Student: This site on the marmot E3 ubiquitin ligase RNF181 mixes greasy side chains with charged ones and exposed backbone. How can a nanobody cover the former and still satisfy the polar groups?

The target sequence: MDLEDLGLVVDWDHHLPPPAAKAVVESLPRTVISGSQAELKCPVCLLEFEEQETVIEMPCHHLFHSNCILPWLSKTNSCPLCRHELPTDDDTYEEHRRDKARKQQQQHRLENLHGAMYT

The starting nanobody: EVQLVESGGGLVEAGGSLRLSCVASGLTDYFYAEAWFRQVPGQEREFVSHILGIGVPTYYADSVKGRFTISRDNAKNAMYLQMNELKPDDTAVYYCAARDLTLNFGIDESDYDFWGQGTQVTVSS

The predicted pose of the binder on its target:
């Protein structure tokens, strides 16, 4: 029995977001650790990066061991440290994200207009 | 308030198995890590294994890799450490610990914010 046929649709505001899109994860920059970067630690495991190891960089510029970030991104689409979201392959979630962004932008514009009226 | 309670320690012969449990309260979303550490009196605490709140990734110290398995049951808010092929060198007080991933913006070194009281594991030869 299909959950949509029962009226049971995903409430994305109260559900873990879907995994990051496979193509996006495969295209994430791989960075070779050198110099002062070897003093940095992976935020997930707290172990220092090793000189010349290849790590993954999120668009938020946080660096991670592959074995730390790839399993995480297979379950949800966000940076574990700062919650920056990657695109997903779930069309309903992506529409939810676009709708949420539009509503937030509209609310921000209304608040700015309201404040200007009183100043 | 985060509280962590360990259980499952005890005395076991070398080659035996034990399963440790850590029941947590106050962990309210998926952006945390839980870990097992162990300590022999007079020595610094040693990292054993960690797991993130969504159940992945996992990581193991080299000394336990292949013998220990960390897991999580989110319904029970519990973390487990299955310890197989135990050696006398595994004798220690085992602690569960937790940290909030999003509070470590500057990559704070290895400090976990919340700790249990510990459970003794003794492996006889």
């Amino acid at each position: 029995m299909d959950l949509e046929d029962l009226g049971l649709v995903v409430d994305w505001d109260h559900h873990l977001p879907p995994p990051a899109a496979k193509a996006v994860v495969e295209s994430l920059p791989r960075t070779v650790i050198s110099g002062s970067q070897a003093e940095l630690k992976c935020p997930v495991c707290l172990l220092e990066f090793e000189e010349q190891e290849t790590v993954i960089e999120m668009p938020c510029h946080h660096l991670f061991h592959s074995n730390c970030i790839l399993p995480w991104l297979s379950k949800t689409n966000s940076c574990p440290l700062c919650r920056h979201e990657l695109p997903t392959d779930d069309d309903t979630y992506e529409e939810h994200r676009r709708d949420k962004a539009r509503k937030q932008q509209q609310q921000h514009r209304l608040e700015n207009l309201h404040g200007a009226m009183y100043t | 308030e985060v509280q962590l309670v360990e259980s499952g320690g005890g005395l076991v012969e070398a080659g035996g198995s034990l399963r440790l449990s850590c029941v947590a309260s106050g962990l309210t979303d998926y952006f945390y890590a839980e870990a097992w550490f162990r300590q022999v009196p007079g020595q610094e605490r040693e990292f054993v294994s960690h797991i993130l709140g969504i159940g992945v990734p996992t990581y193991y110290a080299d000394s336990v890799k292949g013998r220990f398995t960390i897991s999580r049951d989110n319904a029970k808010n519990a973390m487990y450490l299955q310890m197989n092929e135990l050696k006398p060198d595994d004798t220690a007080v085992y602690y569960c610990a937790a940290r909030d991933l999003t509070l470590n913006f500057g990559i704070d070194e290895s400090d976990y914010d919340f700790w249990g009281q510990g459970t003794q594991v003794t492996v006889s030869s």

Tutor: Every structure and outcome here is computed, not measured. Numbering is sequential along each chain, without an antibody scheme. Changes are always in the binder, and each variant is built on and compared with the best design so far.

Student: With F31N+R99I+T102G+I107P, does the binder become less sticky?

Tutor: Yes, it is predicted to be far less sticky, so the start stays. Originally, CDR1's F31 lies against the target's W72, P80 and R83, while CDR3's R99 hydrogen-bonds to the target backbone at P43 and V44. The variant has no reliable pose, and no single change can be blamed.

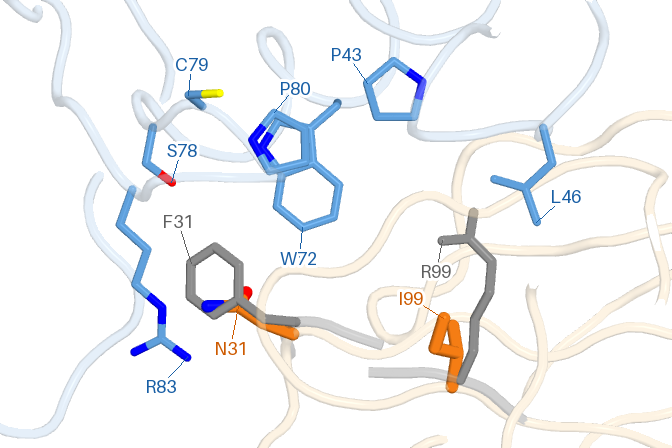
F31N+R99I overlaid on the earlier pose near target P43, W72 and R83, with old side chains gray, new ones orange and target residues blue. These views use one predicted model apiece and draw its polar contacts as dashes; the description keeps to bonds found in a majority of the models.

Student: Is the binder improved by T102S?

Tutor: It appears so in the prediction, and we keep it. In CDR3, threonine rests on the target's R83, whereas serine only grazes L81 and R83. Binder Y30 gains target W72, and binder F105 gains target P43, so dropping a methyl group may let the loops settle differently.

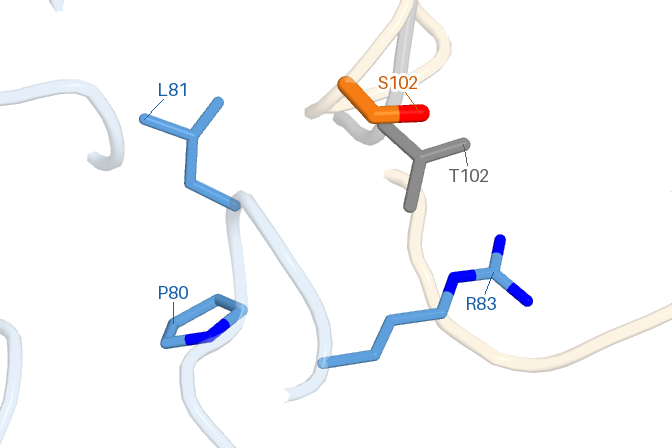
T102S beside target P80, L81 and R83.

Student: Is F31Y+I54T+L101F+I107R likely to hurt the interaction?

Tutor: No, it is predicted to help, and all four carry forward. Y31 keeps the ring's contacts and adds a hydrogen bond to the target's S78. F101 in CDR3 covers target L81 as well as P80. T54 in CDR2 gives up target L16, and R107 has no steady partner. The hydroxyl and larger ring plausibly help, but neither is isolated.

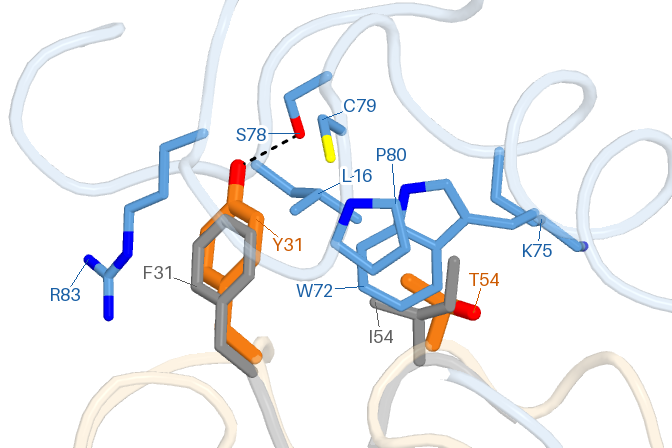
F31Y+I54T near target L16, W72, K75 and S78.

Student: Does T54I+R99L+F101L+S102G raise, lower or preserve binding?

Tutor: It lowers predicted binding, so we discard it. I54 regains the target's L16, but L99 cannot make arginine's hydrogen bond to the target's P43 backbone, and L101 only skims the P80 and L81 that phenylalanine covers. Those losses may outweigh the gain.

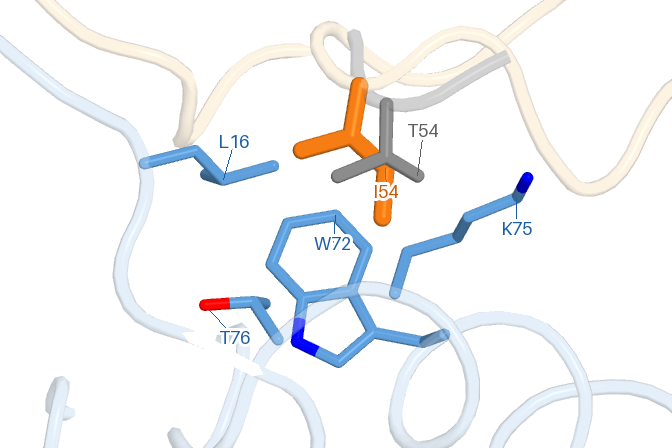
T54I near target L16, W72 and K75.

Student: How would you describe the impact of A33L+V56I+R99K+F105S?

Tutor: Positive, the prediction suggests, making this the best design so far. L33 in CDR1 reaches the target's L46, which alanine does not, and I56 in CDR2 still meets target P71 and K75. K99 loses steady contact and S105 leaves target L81, yet binder H50 gains a hydrogen bond to the target's V44 backbone. R107 now engages the target too. The loops seem to repack, so the credit is collective.

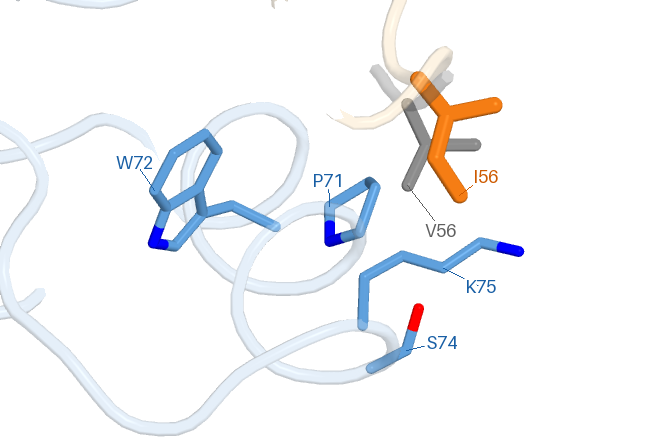
V56I beside target P71 and K75.

Student: With T54I+F101L+N104D+R107I, does the binder become less sticky?

Tutor: Yes, much less sticky in the model. In CDR3, N104 and R107 hydrogen-bond to the target backbone at K41 and C45, respectively, and both bonds vanish. Neither a charged aspartate nor an isoleucine side chain can donate one. L101 also loses target W72 and L81, keeping P80.

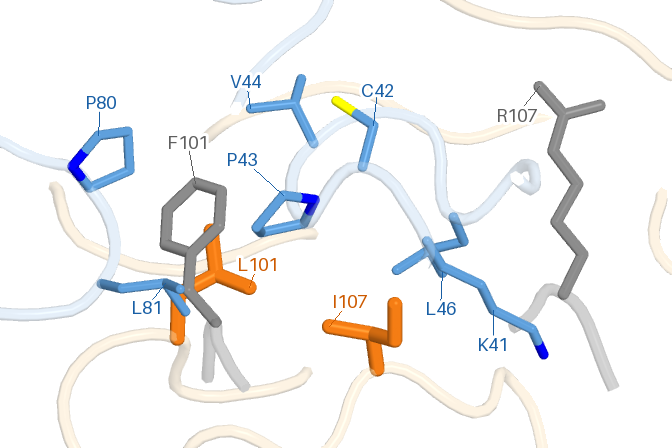
F101L+R107I near target K41, P43, P80 and L81.

Student: Is the binder improved by D29E+L52F+S102E+S105A?

Tutor: It appears not; predicted binding worsens sharply, with no dependable pose. D29 in CDR1 normally forms a salt bridge with the target's R83, and L52 in CDR2 fits against target V44 and W72. A longer acid or bulkier ring might spoil those fits, but the cause is unresolved.

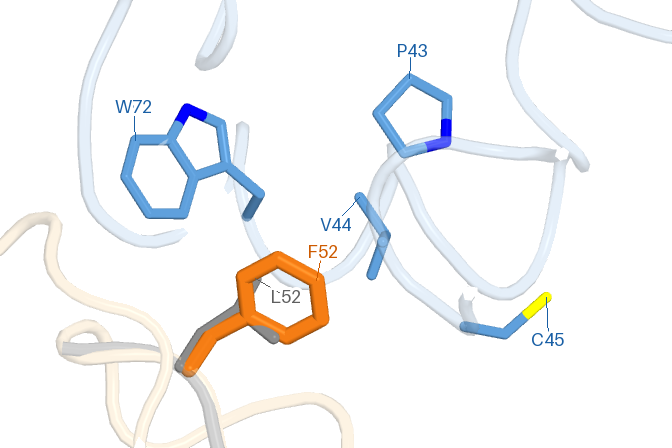
L52F overlaid on the earlier pose near target V44 and W72.

Student: Is Y112I likely to hurt the interaction?

Tutor: Yes, it is predicted to hurt. This CDR3 tyrosine only brushes the target's L46, and isoleucine makes no steady contact. However, binder F101 loses target W72, and binder N104 loses target L40 and K41. I infer that the tyrosine supports the loop's shape.

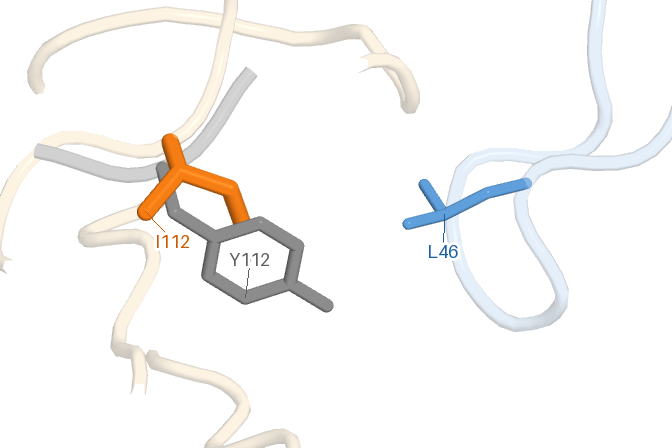
Y112I near target L46.

Student: Does F101H raise, lower or preserve binding?

Tutor: It greatly lowers predicted binding, leaving no trustworthy pose. Phenylalanine sits against the target's W72, P80 and L81. Histidine is also aromatic, but smaller and more polar, and this greasy patch probably cannot repay the cost of stripping water from its nitrogens.

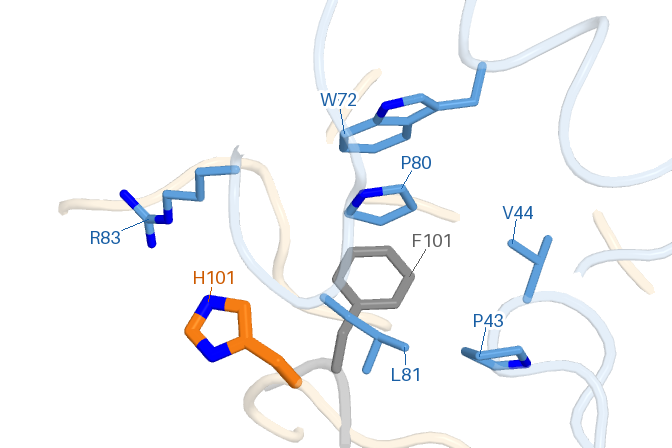
F101H overlaid on the earlier pose near target W72, P80 and L81.

Student: What is the impact of Y31N+T54I+N104D+R107P?

Tutor: Strongly negative, by prediction, and the placement becomes uncertain. The variant removes the Y31 ring and replaces the side chains that hydrogen-bond to the target's S78, K41 and C45. Proline may also distort CDR3, but these effects cannot be separated.

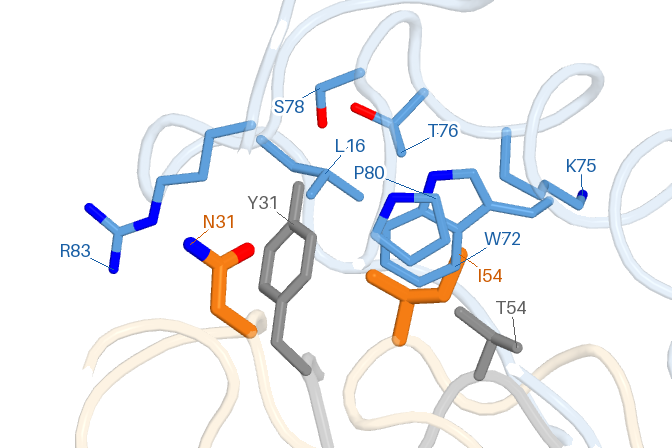
Y31N+T54I near target W72, K75, S78 and P80.

Student: With Y59L+S102N+N104P+S105K, does the binder become less sticky?

Tutor: Yes, predicted stickiness falls steeply. Y59 in CDR2 spans the target's V44, C45 and C68, whereas leucine merely grazes L47. P104 loses target L40 and K41, and binder H50 loses its backbone bond. N102 gains a hydrogen bond to target R83, apparently too little compensation.

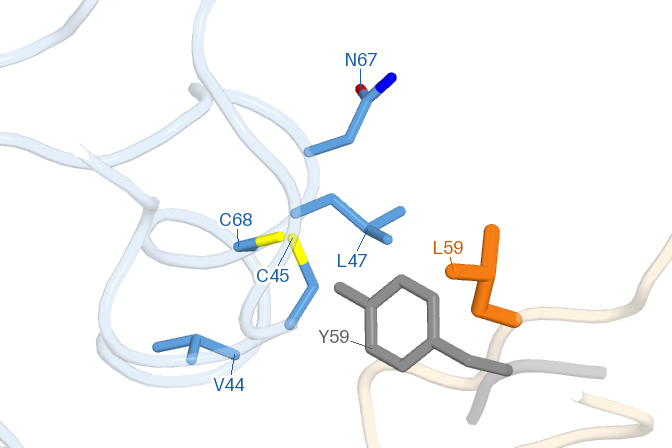
Y59L near target V44, C45, L47 and C68.

Student: Is the binder improved by Y31N+F101L+L103F+R107I?

Tutor: It appears not; modelled binding is far worse, without a credible pose. Both rings that contact the target's W72 and P80 disappear, along with R107's hydrogen-bonding group. That obscures whether phenylalanine could replace CDR3's L103 against target L81.

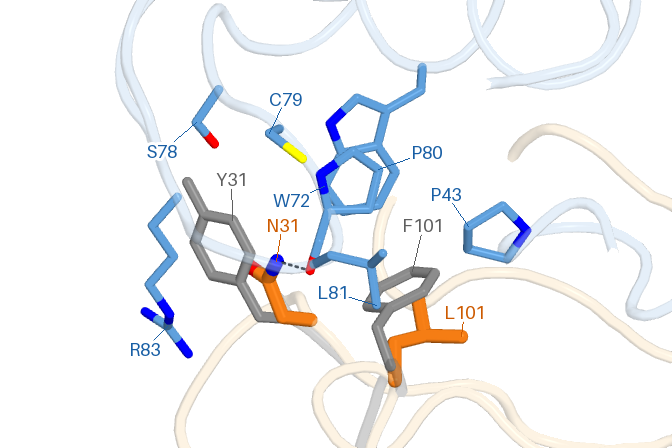
Y31N+F101L near target W72, P80, L81 and R83.

Student: Is Y31N alone likely to hurt the interaction?

Tutor: Yes, it is predicted to hurt badly. Asparagine keeps only the target's R83, losing W72, P80 and S78, hydrogen bond included. Binder N104 also lets go of target L40 and K41. Since phenylalanine serves here in earlier designs, the missing ring is probably the main problem.

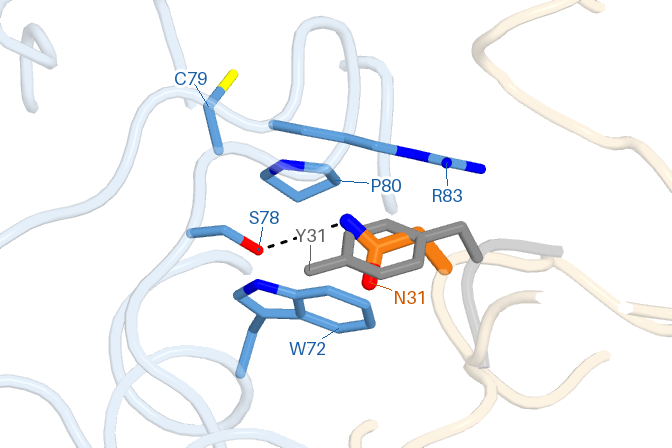
Y31N near target W72, S78, P80 and R83.

Student: Does Y30D+L33A+F101L+R107P raise, lower or preserve binding?

Tutor: It lowers predicted binding drastically, and no firm pose emerges. Y30 normally touches the target's L16, and L33 its L46. Shrinking these along with F101 removes much nonpolar surface, while R107 is lost too, so any of them could contribute.

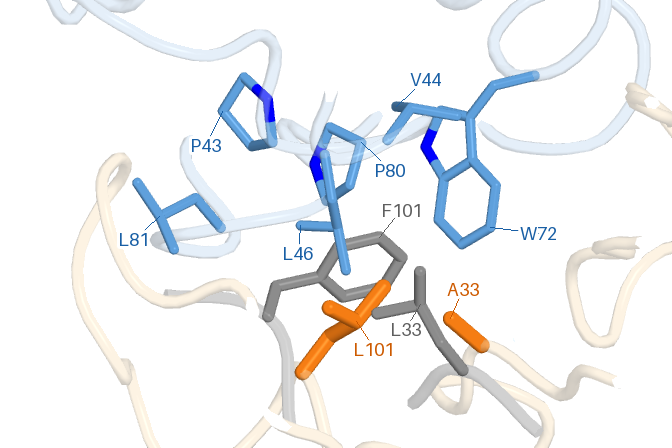
F101L+L33A near target L46, W72, P80 and L81.

Student: How would you describe the impact of S102A+L103T+R107W+Y112T?

Tutor: Very negative, according to the prediction. T103 loses the target's L81. W107 only brushes target L46, without arginine's bond to the C45 backbone or its contact with L47. Bulk alone seems a poor substitute for a long, flexible donor, though losing Y112 may matter too.

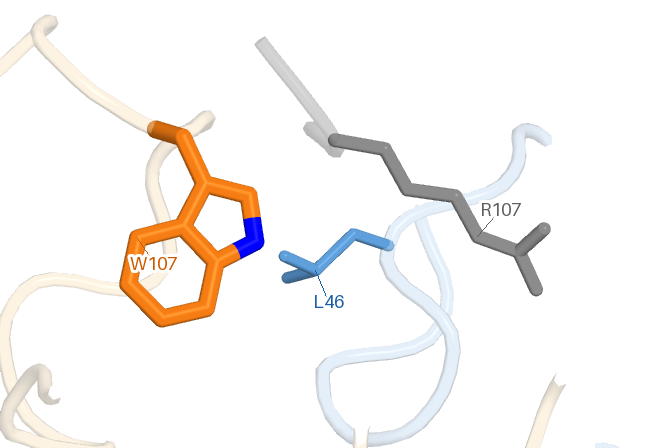
R107W near target L46, with the old binder overlaid on the new pose.

Student: Which design is best overall?

Tutor: The one combining T102S, F31Y+I54T+L101F+I107R and A33L+V56I+R99K+F105S. It is predicted to bind far better than the start, with a confidently modelled interface.

Its sequence: EVQLVESGGGLVEAGGSLRLSCVASGLTDYYYLEAWFRQVPGQEREFVSHILGTGIPTYYADSVKGRFTISRDNAKNAMYLQMNELKPDDTAVYYCAAKDFSLNSGRDESDYDFWGQGTQVTVSS

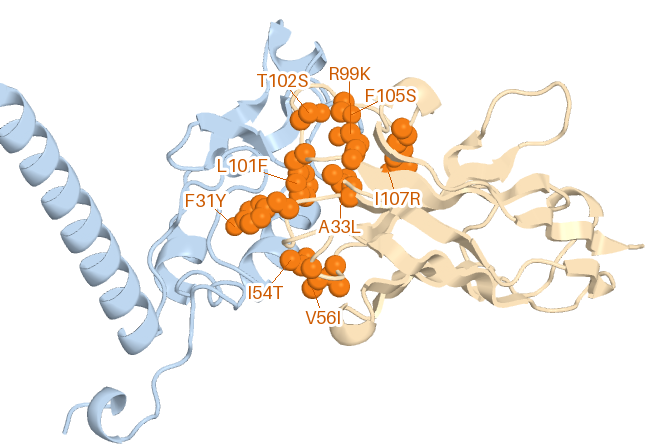
The final complex, with the target pale blue, the binder pale orange and side chains differing from the start as orange spheres.

Student: What does this target want from a binder?

Tutor: The predictions favor two rings against the target's W72 and P80: tyrosine at binder position 31, which also hydrogen-bonds to S78, and phenylalanine at 101. Single changes also support a small serine at 102 and the tyrosine at 112.

Less certainly, since these are never changed alone, they favor nonpolar packing by binder L33, L52, I56, Y59 and L103, hydrogen bonds from binder N104 and R107 to the target backbone, and D29 opposite the target's R83. Binder H50 and P57 also contact the target's V44, but are never varied.

They argue against smaller polar replacements at 31 or 101, against giving up the backbone hydrogen bonds of 104 and 107, and against assuming that a residue with little contact is dispensable.